Student: The target is DsrE, a sulfur reduction protein from Pseudomonadota, and the site in question is a surface made mostly of helices and loops.

The target sequence is: MILFILNNQPYDGSDKTYNALRLIKNVHQKGEEVNVFLMSDAVDLAREATQKPDFYDYDLVAMLKALYDDGADLKVCGTCMARCGINKNQPYFSDDVKGTMDILGDWTIAATKVVTF

The starting antibody Fv is: VH: EVKLVESGPELKKPGETVKISCKASGFTFTYSASNWVKQAPGKGLKWMGWIDIGTGKPTYADDFKGRFAFSLETSASTAYLQINNLKNEDTATYFCARGKGRRSPLDYWGQGTTLTVSS VL: DIVMTQAPATLSVTPGDRVSLSCRASQSVYNYLYWYQQKSHESPRLLLKYIKLPESGIPSRFSGSGSGSDFTLTINSVEPEDVGMYYCQNYKNGPYTFGGGTKLEIK

Tutor: The structures and binding effects here are all computational predictions, with no experimental measurements behind them. HC and LC mark the binder's heavy and light chains, each numbered sequentially. The starting design has no reliable placement on the target.

Student: True or false: the first trial, HC Arg102Glu + LC Tyr32Thr, strengthens binding.

Tutor: False; predicted binding gets weaker, so the start remains the running best. The mutations reverse a charge in CDR-H3 and remove a ring from CDR-L1, but neither design docks convincingly, so contacts cannot explain the decline.

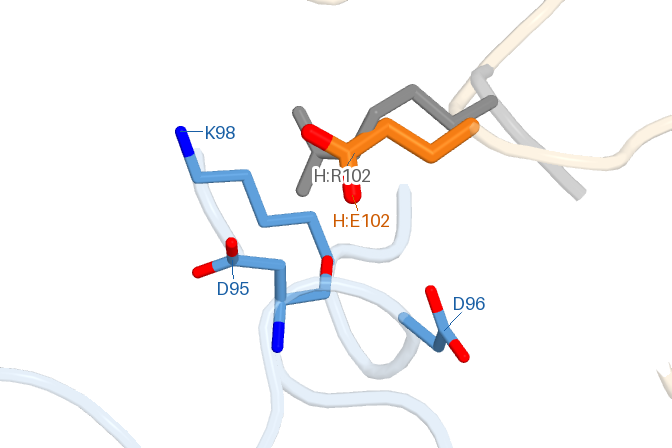
HC Arg102Glu with the old binder laid onto the new pose, showing the old side chain in gray, the new in orange, and target Asp95, Asp96 and Lys98 in blue. Dashes in these pictures mark polar contacts in a single prediction; the text follows the consensus of the predictions, so the two can differ.

Student: What consequence does HC Phe29Tyr + LC Lys52Phe have for binding?

Tutor: Predicted binding becomes stronger, and both mutations are carried forward. A defined interface appears: HC Tyr29 in CDR-H1 rests against target Asp70 and Gly71, while LC Phe52 in CDR-L2 lies on target Asp106, Ile109 and Ala110. A ring plausibly suits that partly nonpolar patch better than lysine, though neither mutation can be credited alone.

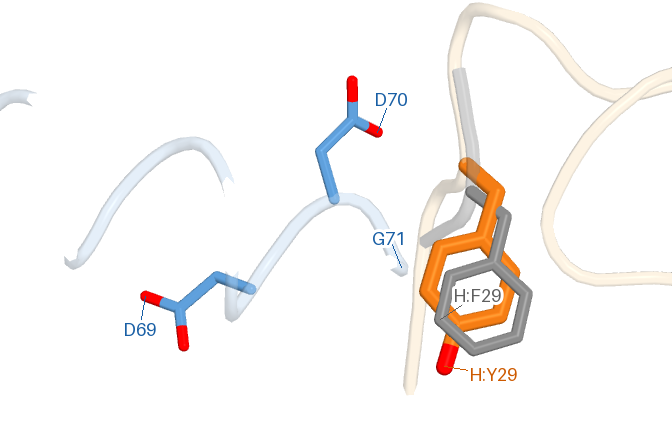
HC Phe29Tyr with target Asp69, Asp70 and Gly71.

Student: Predict the effect of HC Arg102Val + LC Tyr32Gln on complex formation.

Tutor: It is predicted to be about the same, so the running best stays. HC Arg102's hydrogen bonds to the backbone of target Gln29 and Lys30 give way to a main-chain bond from valine to target Gly31. LC Gln32 loses tyrosine's hydrogen bond to target Glu32. New bonds from HC Lys100 and Arg103 may help compensate.

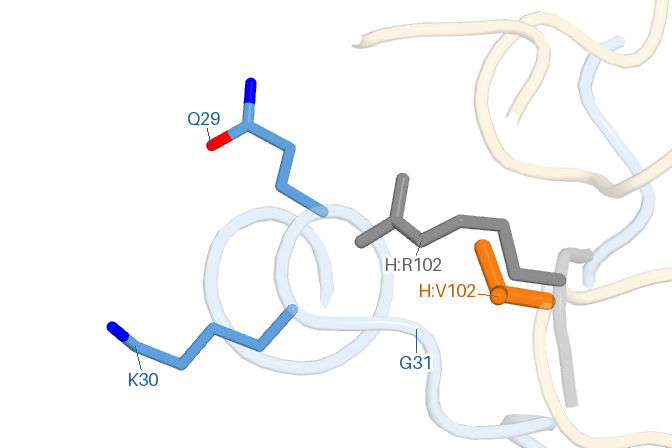
HC Arg102Val with target Gln29, Lys30 and Gly31.

Student: Does LC Tyr32Lys + LC Phe52Arg make this a weaker binder?

Tutor: Yes, far weaker in the prediction, and the pair is dropped. LC Tyr32's contacts are with target Glu32 and Thr112, and LC Phe52's are around target Ile109, but the variant has no dependable pose. Flexible, charged side chains probably replace that ring packing poorly.

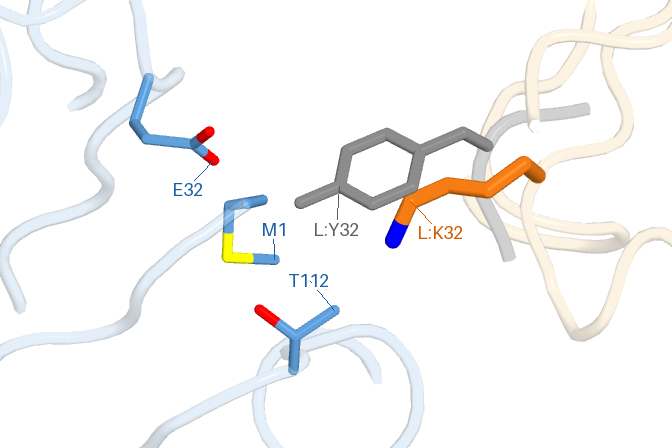
LC Tyr32Lys with target Met1, Glu32 and Thr112.

Student: True or false: HC Arg102Tyr + HC Ser104Arg strengthens binding.

Tutor: False; modelled binding weakens, and neither is kept. In the running best, HC Arg102 bonds to the target backbone and HC Ser104 grazes target Gly31 and Glu33. The variant cannot be placed reliably, perhaps because its bulky side chains crowd CDR-H3 against this target loop.

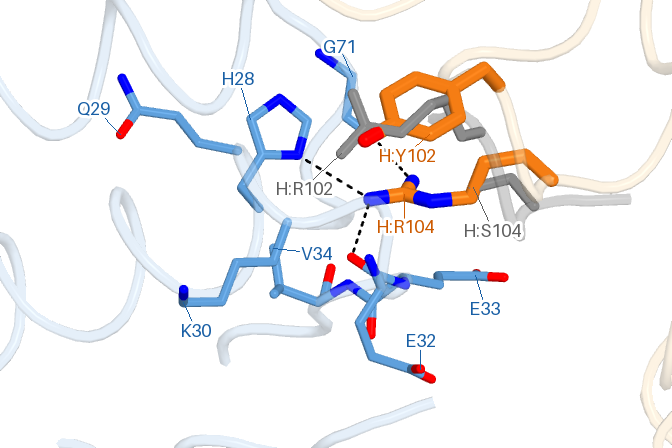
HC Arg102Tyr + HC Ser104Arg with target His28, Gln29, Lys30, Glu32 and Glu33.

Student: What does HC Gly101Ala + HC Arg102Leu do to binding?

Tutor: Computed binding becomes stronger, making this the running best. Where glycine only brushes target His28 and Gly31, HC Ala101 sits against target Glu33. HC Leu102 gives up arginine's hydrogen bonds but still contacts target Gly31, while HC Lys100 and Arg103 gain bonds to target His28 and Lys30. Those gains also accompany the neutral valine trial, so better packing or a stiffer loop may be the difference.

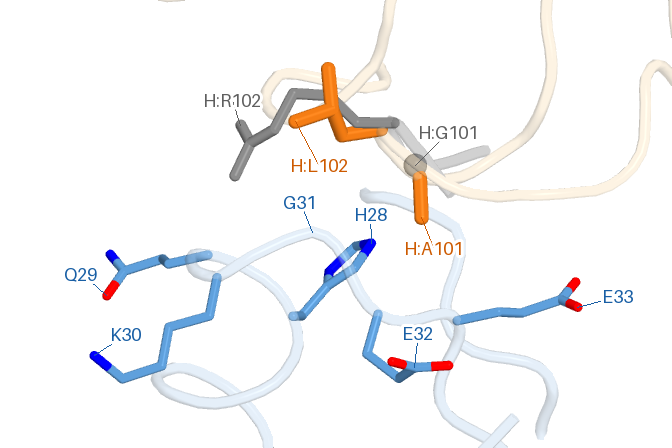
HC Gly101Ala + HC Arg102Leu with target His28 through Glu33.

Student: Predict how HC Asp52Ala + HC Ser104Ala affects complex formation.

Tutor: It is predicted to be favoured, and both mutations are kept. HC position 52 in CDR-H2 has no persistent target contact before or after, and HC Ala104 meets target Glu33 just as serine does. A salt bridge between LC Lys49 and target Asp73 even disappears, so the contacts do not explain the gain.

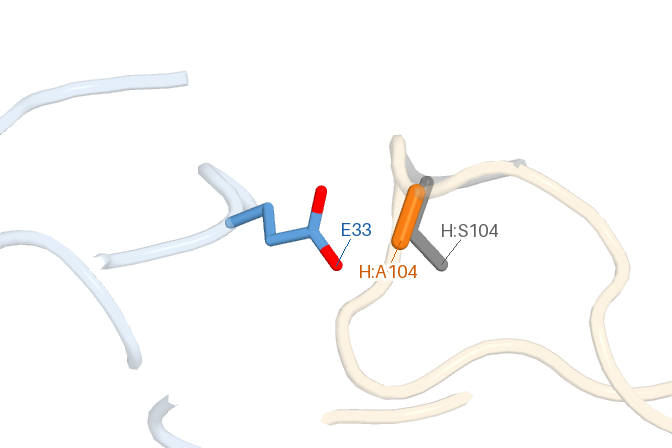
HC Ser104Ala with target Glu33.

Student: Would HC Tyr29Ile + HC Tyr31Gln make the binder weaker?

Tutor: Yes, it is predicted to be much weaker, so both tyrosines stay. HC Tyr29 lies on target Asp70 and Gly71, while HC Tyr31 covers target His28 and Gln29 and hydrogen-bonds to the latter. Without them no clear pose emerges, suggesting that CDR-H1 relies on at least one of these broad rings.

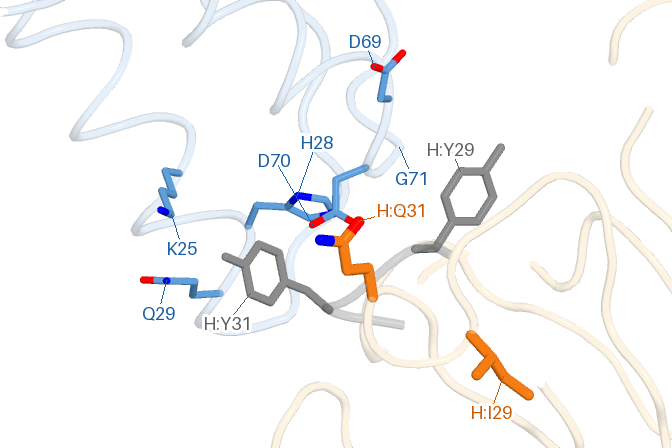
HC Tyr29Ile + HC Tyr31Gln laid onto the earlier pose, with target His28, Gln29, Asp70 and Gly71.

Student: True or false: HC Tyr29Glu + HC Thr30Val improves binding.

Tutor: False; predicted binding falls sharply, and the running best stands. HC Thr30 hydrogen-bonds to target Asp70 through backbone and side chain, whereas the variant has no trustworthy placement. Valine lacks the hydroxyl, and glutamate would put a negative charge where HC Tyr29 meets that aspartate. Either could be responsible.

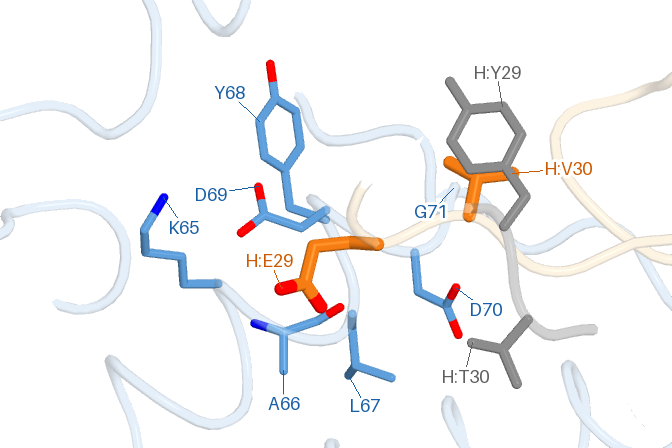
HC Tyr29Glu + HC Thr30Val laid onto the earlier pose, with target Lys65 through Gly71.

Student: What consequence does LC Tyr32Arg + LC Phe52Lys have?

Tutor: Modelled binding becomes weaker, and the pair is discarded. LC Arg32 turns tyrosine's hydrogen bond with target Glu32 into a salt bridge, but LC Lys52 only skims target Ile109, leaving phenylalanine's patch largely uncovered. The new charge pair apparently cannot repay the lost packing.

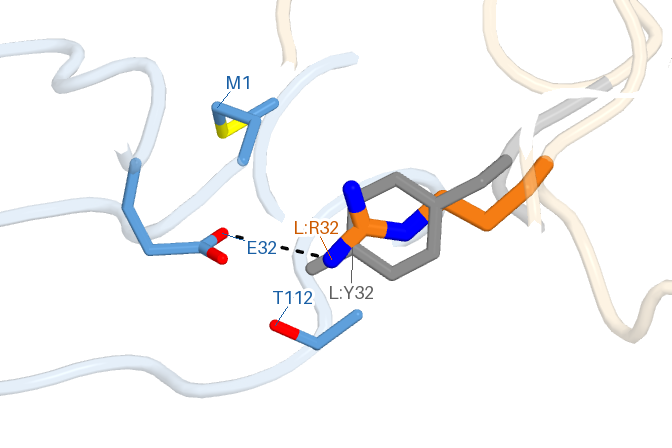
LC Tyr32Arg with target Met1, Glu32 and Thr112.

Student: Predict the outcome of HC Lys100Ser + LC Phe52Leu.

Tutor: Complex formation is predicted to be strongly disfavoured, so neither carries forward. HC Lys100 touches target Gly71 and bonds through its backbone to target His28, while LC Phe52 spans the patch around target Ile109. The variant's position is uncertain. Both replacements are smaller and may leave gaps, but their effects cannot be separated.

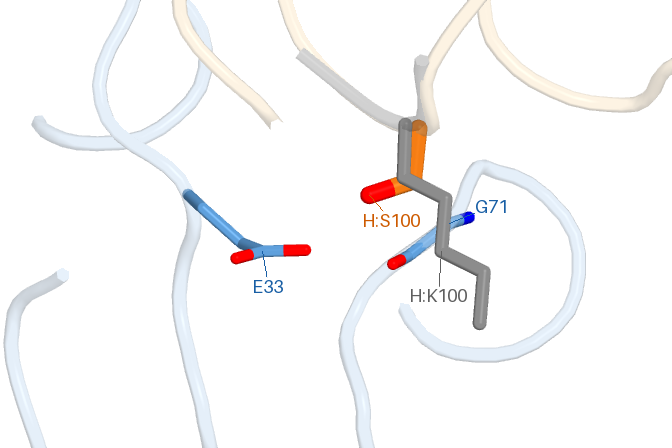
HC Lys100Ser laid onto the earlier pose, with target Glu33 and Gly71.

Student: Is the binder weaker with LC Tyr50Phe + LC Phe52Trp?

Tutor: Yes, far weaker by prediction, and the running best is unchanged. LC Tyr50 lies against target Met1 and Glu33 and hydrogen-bonds to that glutamate. Phenylalanine lacks its hydroxyl, and tryptophan may be too large for LC Phe52's patch. Although both positions remain aromatic, no convincing pose survives.

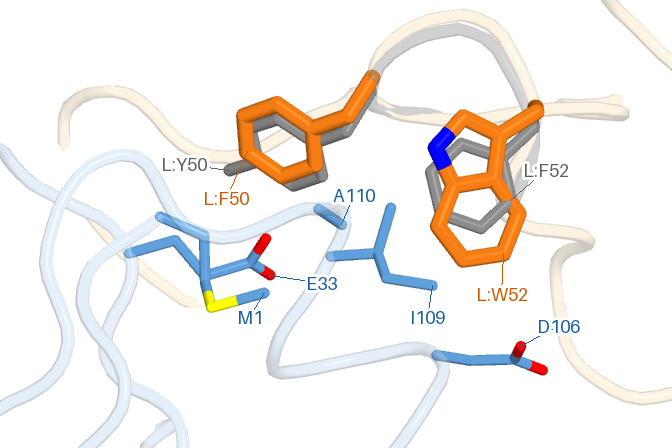
LC Tyr50Phe + LC Phe52Trp laid onto the earlier pose, with target Met1, Glu33, Asp106, Ile109 and Ala110.

Student: True or false: HC Lys57Glu + LC Tyr91Asn strengthens binding.

Tutor: True, predicted binding improves, and this becomes the running best. Neither position, in CDR-H2 and CDR-L3 respectively, steadily touches the target before or after. HC Asp107 is no longer close to target Glu33, which may ease repulsion, but that also happens in the unfavourable LC Tyr32Arg + LC Phe52Lys trial, so the explanation is tentative.

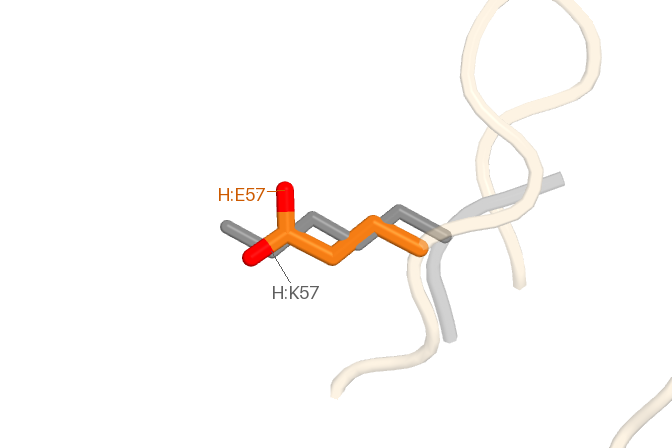
HC Lys57Glu, with no target residue near enough to draw.

Student: How does HC Tyr29Asn + LC Tyr32Ile affect binding?

Tutor: Computed binding becomes weaker, so the tyrosines remain. HC Asn29 bonds to the backbone of target Asp70 but no longer covers target Gly71, and HC Thr30 loses its bonds to that aspartate. LC Ile32 gives up tyrosine's bonds to target Glu32 and Thr112. Gains elsewhere, including a salt bridge from LC Lys49 to target Glu33, seem insufficient.

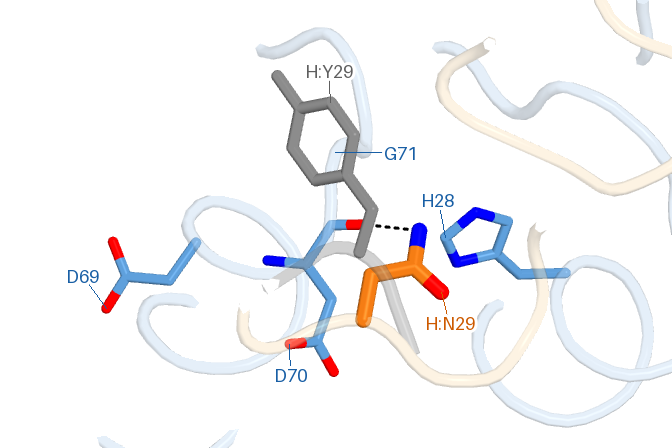
HC Tyr29Asn with target His28, Asp69, Asp70 and Gly71.

Student: Predict what HC Arg103Lys + LC Tyr30Glu does to complex formation.

Tutor: It is predicted to be essentially unaffected, and the running best stays. HC Lys103 retains the main-chain bond with target Gly31 but loses arginine's salt bridge to target Glu32. LC Glu30 just reaches target Thr112, where tyrosine has no lasting contact. That salt bridge may therefore be dispensable.

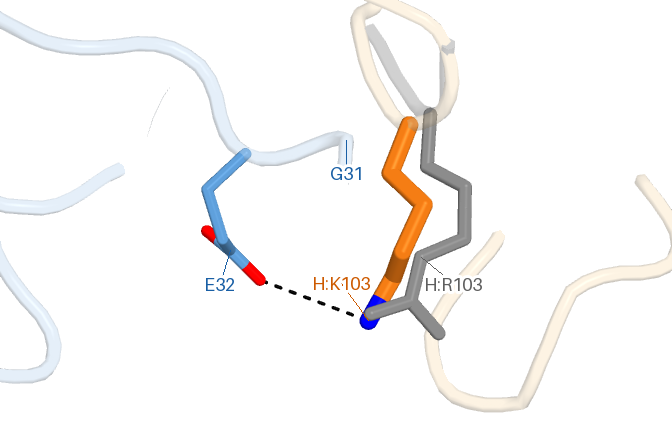
HC Arg103Lys with target Gly31 and Glu32.

Student: Which design is best overall?

Tutor: It carries HC Phe29Tyr + Asp52Ala + Lys57Glu + Gly101Ala + Arg102Leu + Ser104Ala, together with LC Lys52Phe + Tyr91Asn. Its predicted binding is far better than the start's, and its interface is modelled with confidence.

Its sequence is: VH: EVKLVESGPELKKPGETVKISCKASGFTYTYSASNWVKQAPGKGLKWMGWIAIGTGEPTYADDFKGRFAFSLETSASTAYLQINNLKNEDTATYFCARGKALRAPLDYWGQGTTLTVSS VL: DIVMTQAPATLSVTPGDRVSLSCRASQSVYNYLYWYQQKSHESPRLLLKYIFLPESGIPSRFSGSGSGSDFTLTINSVEPEDVGMYYCQNNKNGPYTFGGGTKLEIK

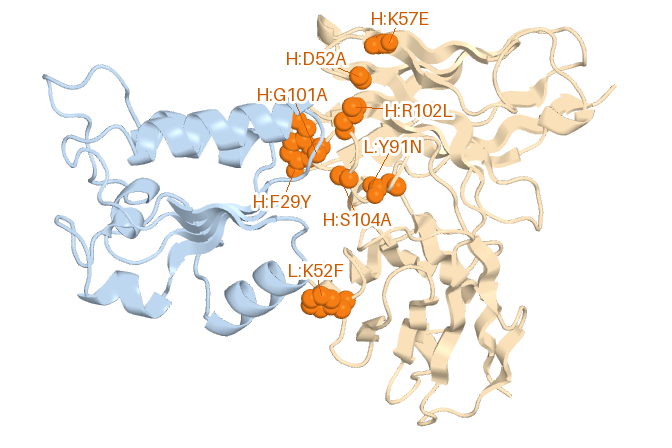
The whole final complex, with the target pale blue, the binder pale orange and the side chains that differ from the start as orange spheres.

Student: What does this target want from a binder?

Tutor: The predictions favour aromatic side chains on both sides of CDR-H3. On the light chain, that means LC Phe52, with LC Leu53 beside it, on the target helix bearing Asp106 and Ala110, and LC Tyr32 and Tyr50 offering hydroxyls to target Glu32 and Glu33. On the heavy chain, it means HC Tyr29 and the hydroxyl of HC Thr30 at target Asp70, with HC Tyr31 over target His28 and Gln29.

Within CDR-H3, they favour backbone hydrogen bonds from HC Lys100 and Arg103, small alanines at HC 101 and 104 against target Glu33, and leucine at HC 102, although that position seems to tolerate some variety.

They disfavour designs that put a positive charge or a differently sized hydrophobic side chain at LC 52, strip the interface tyrosines of rings or hydroxyls, or add bulk at HC 104. Because the mutations come in pairs, each preference for a single position remains an inference.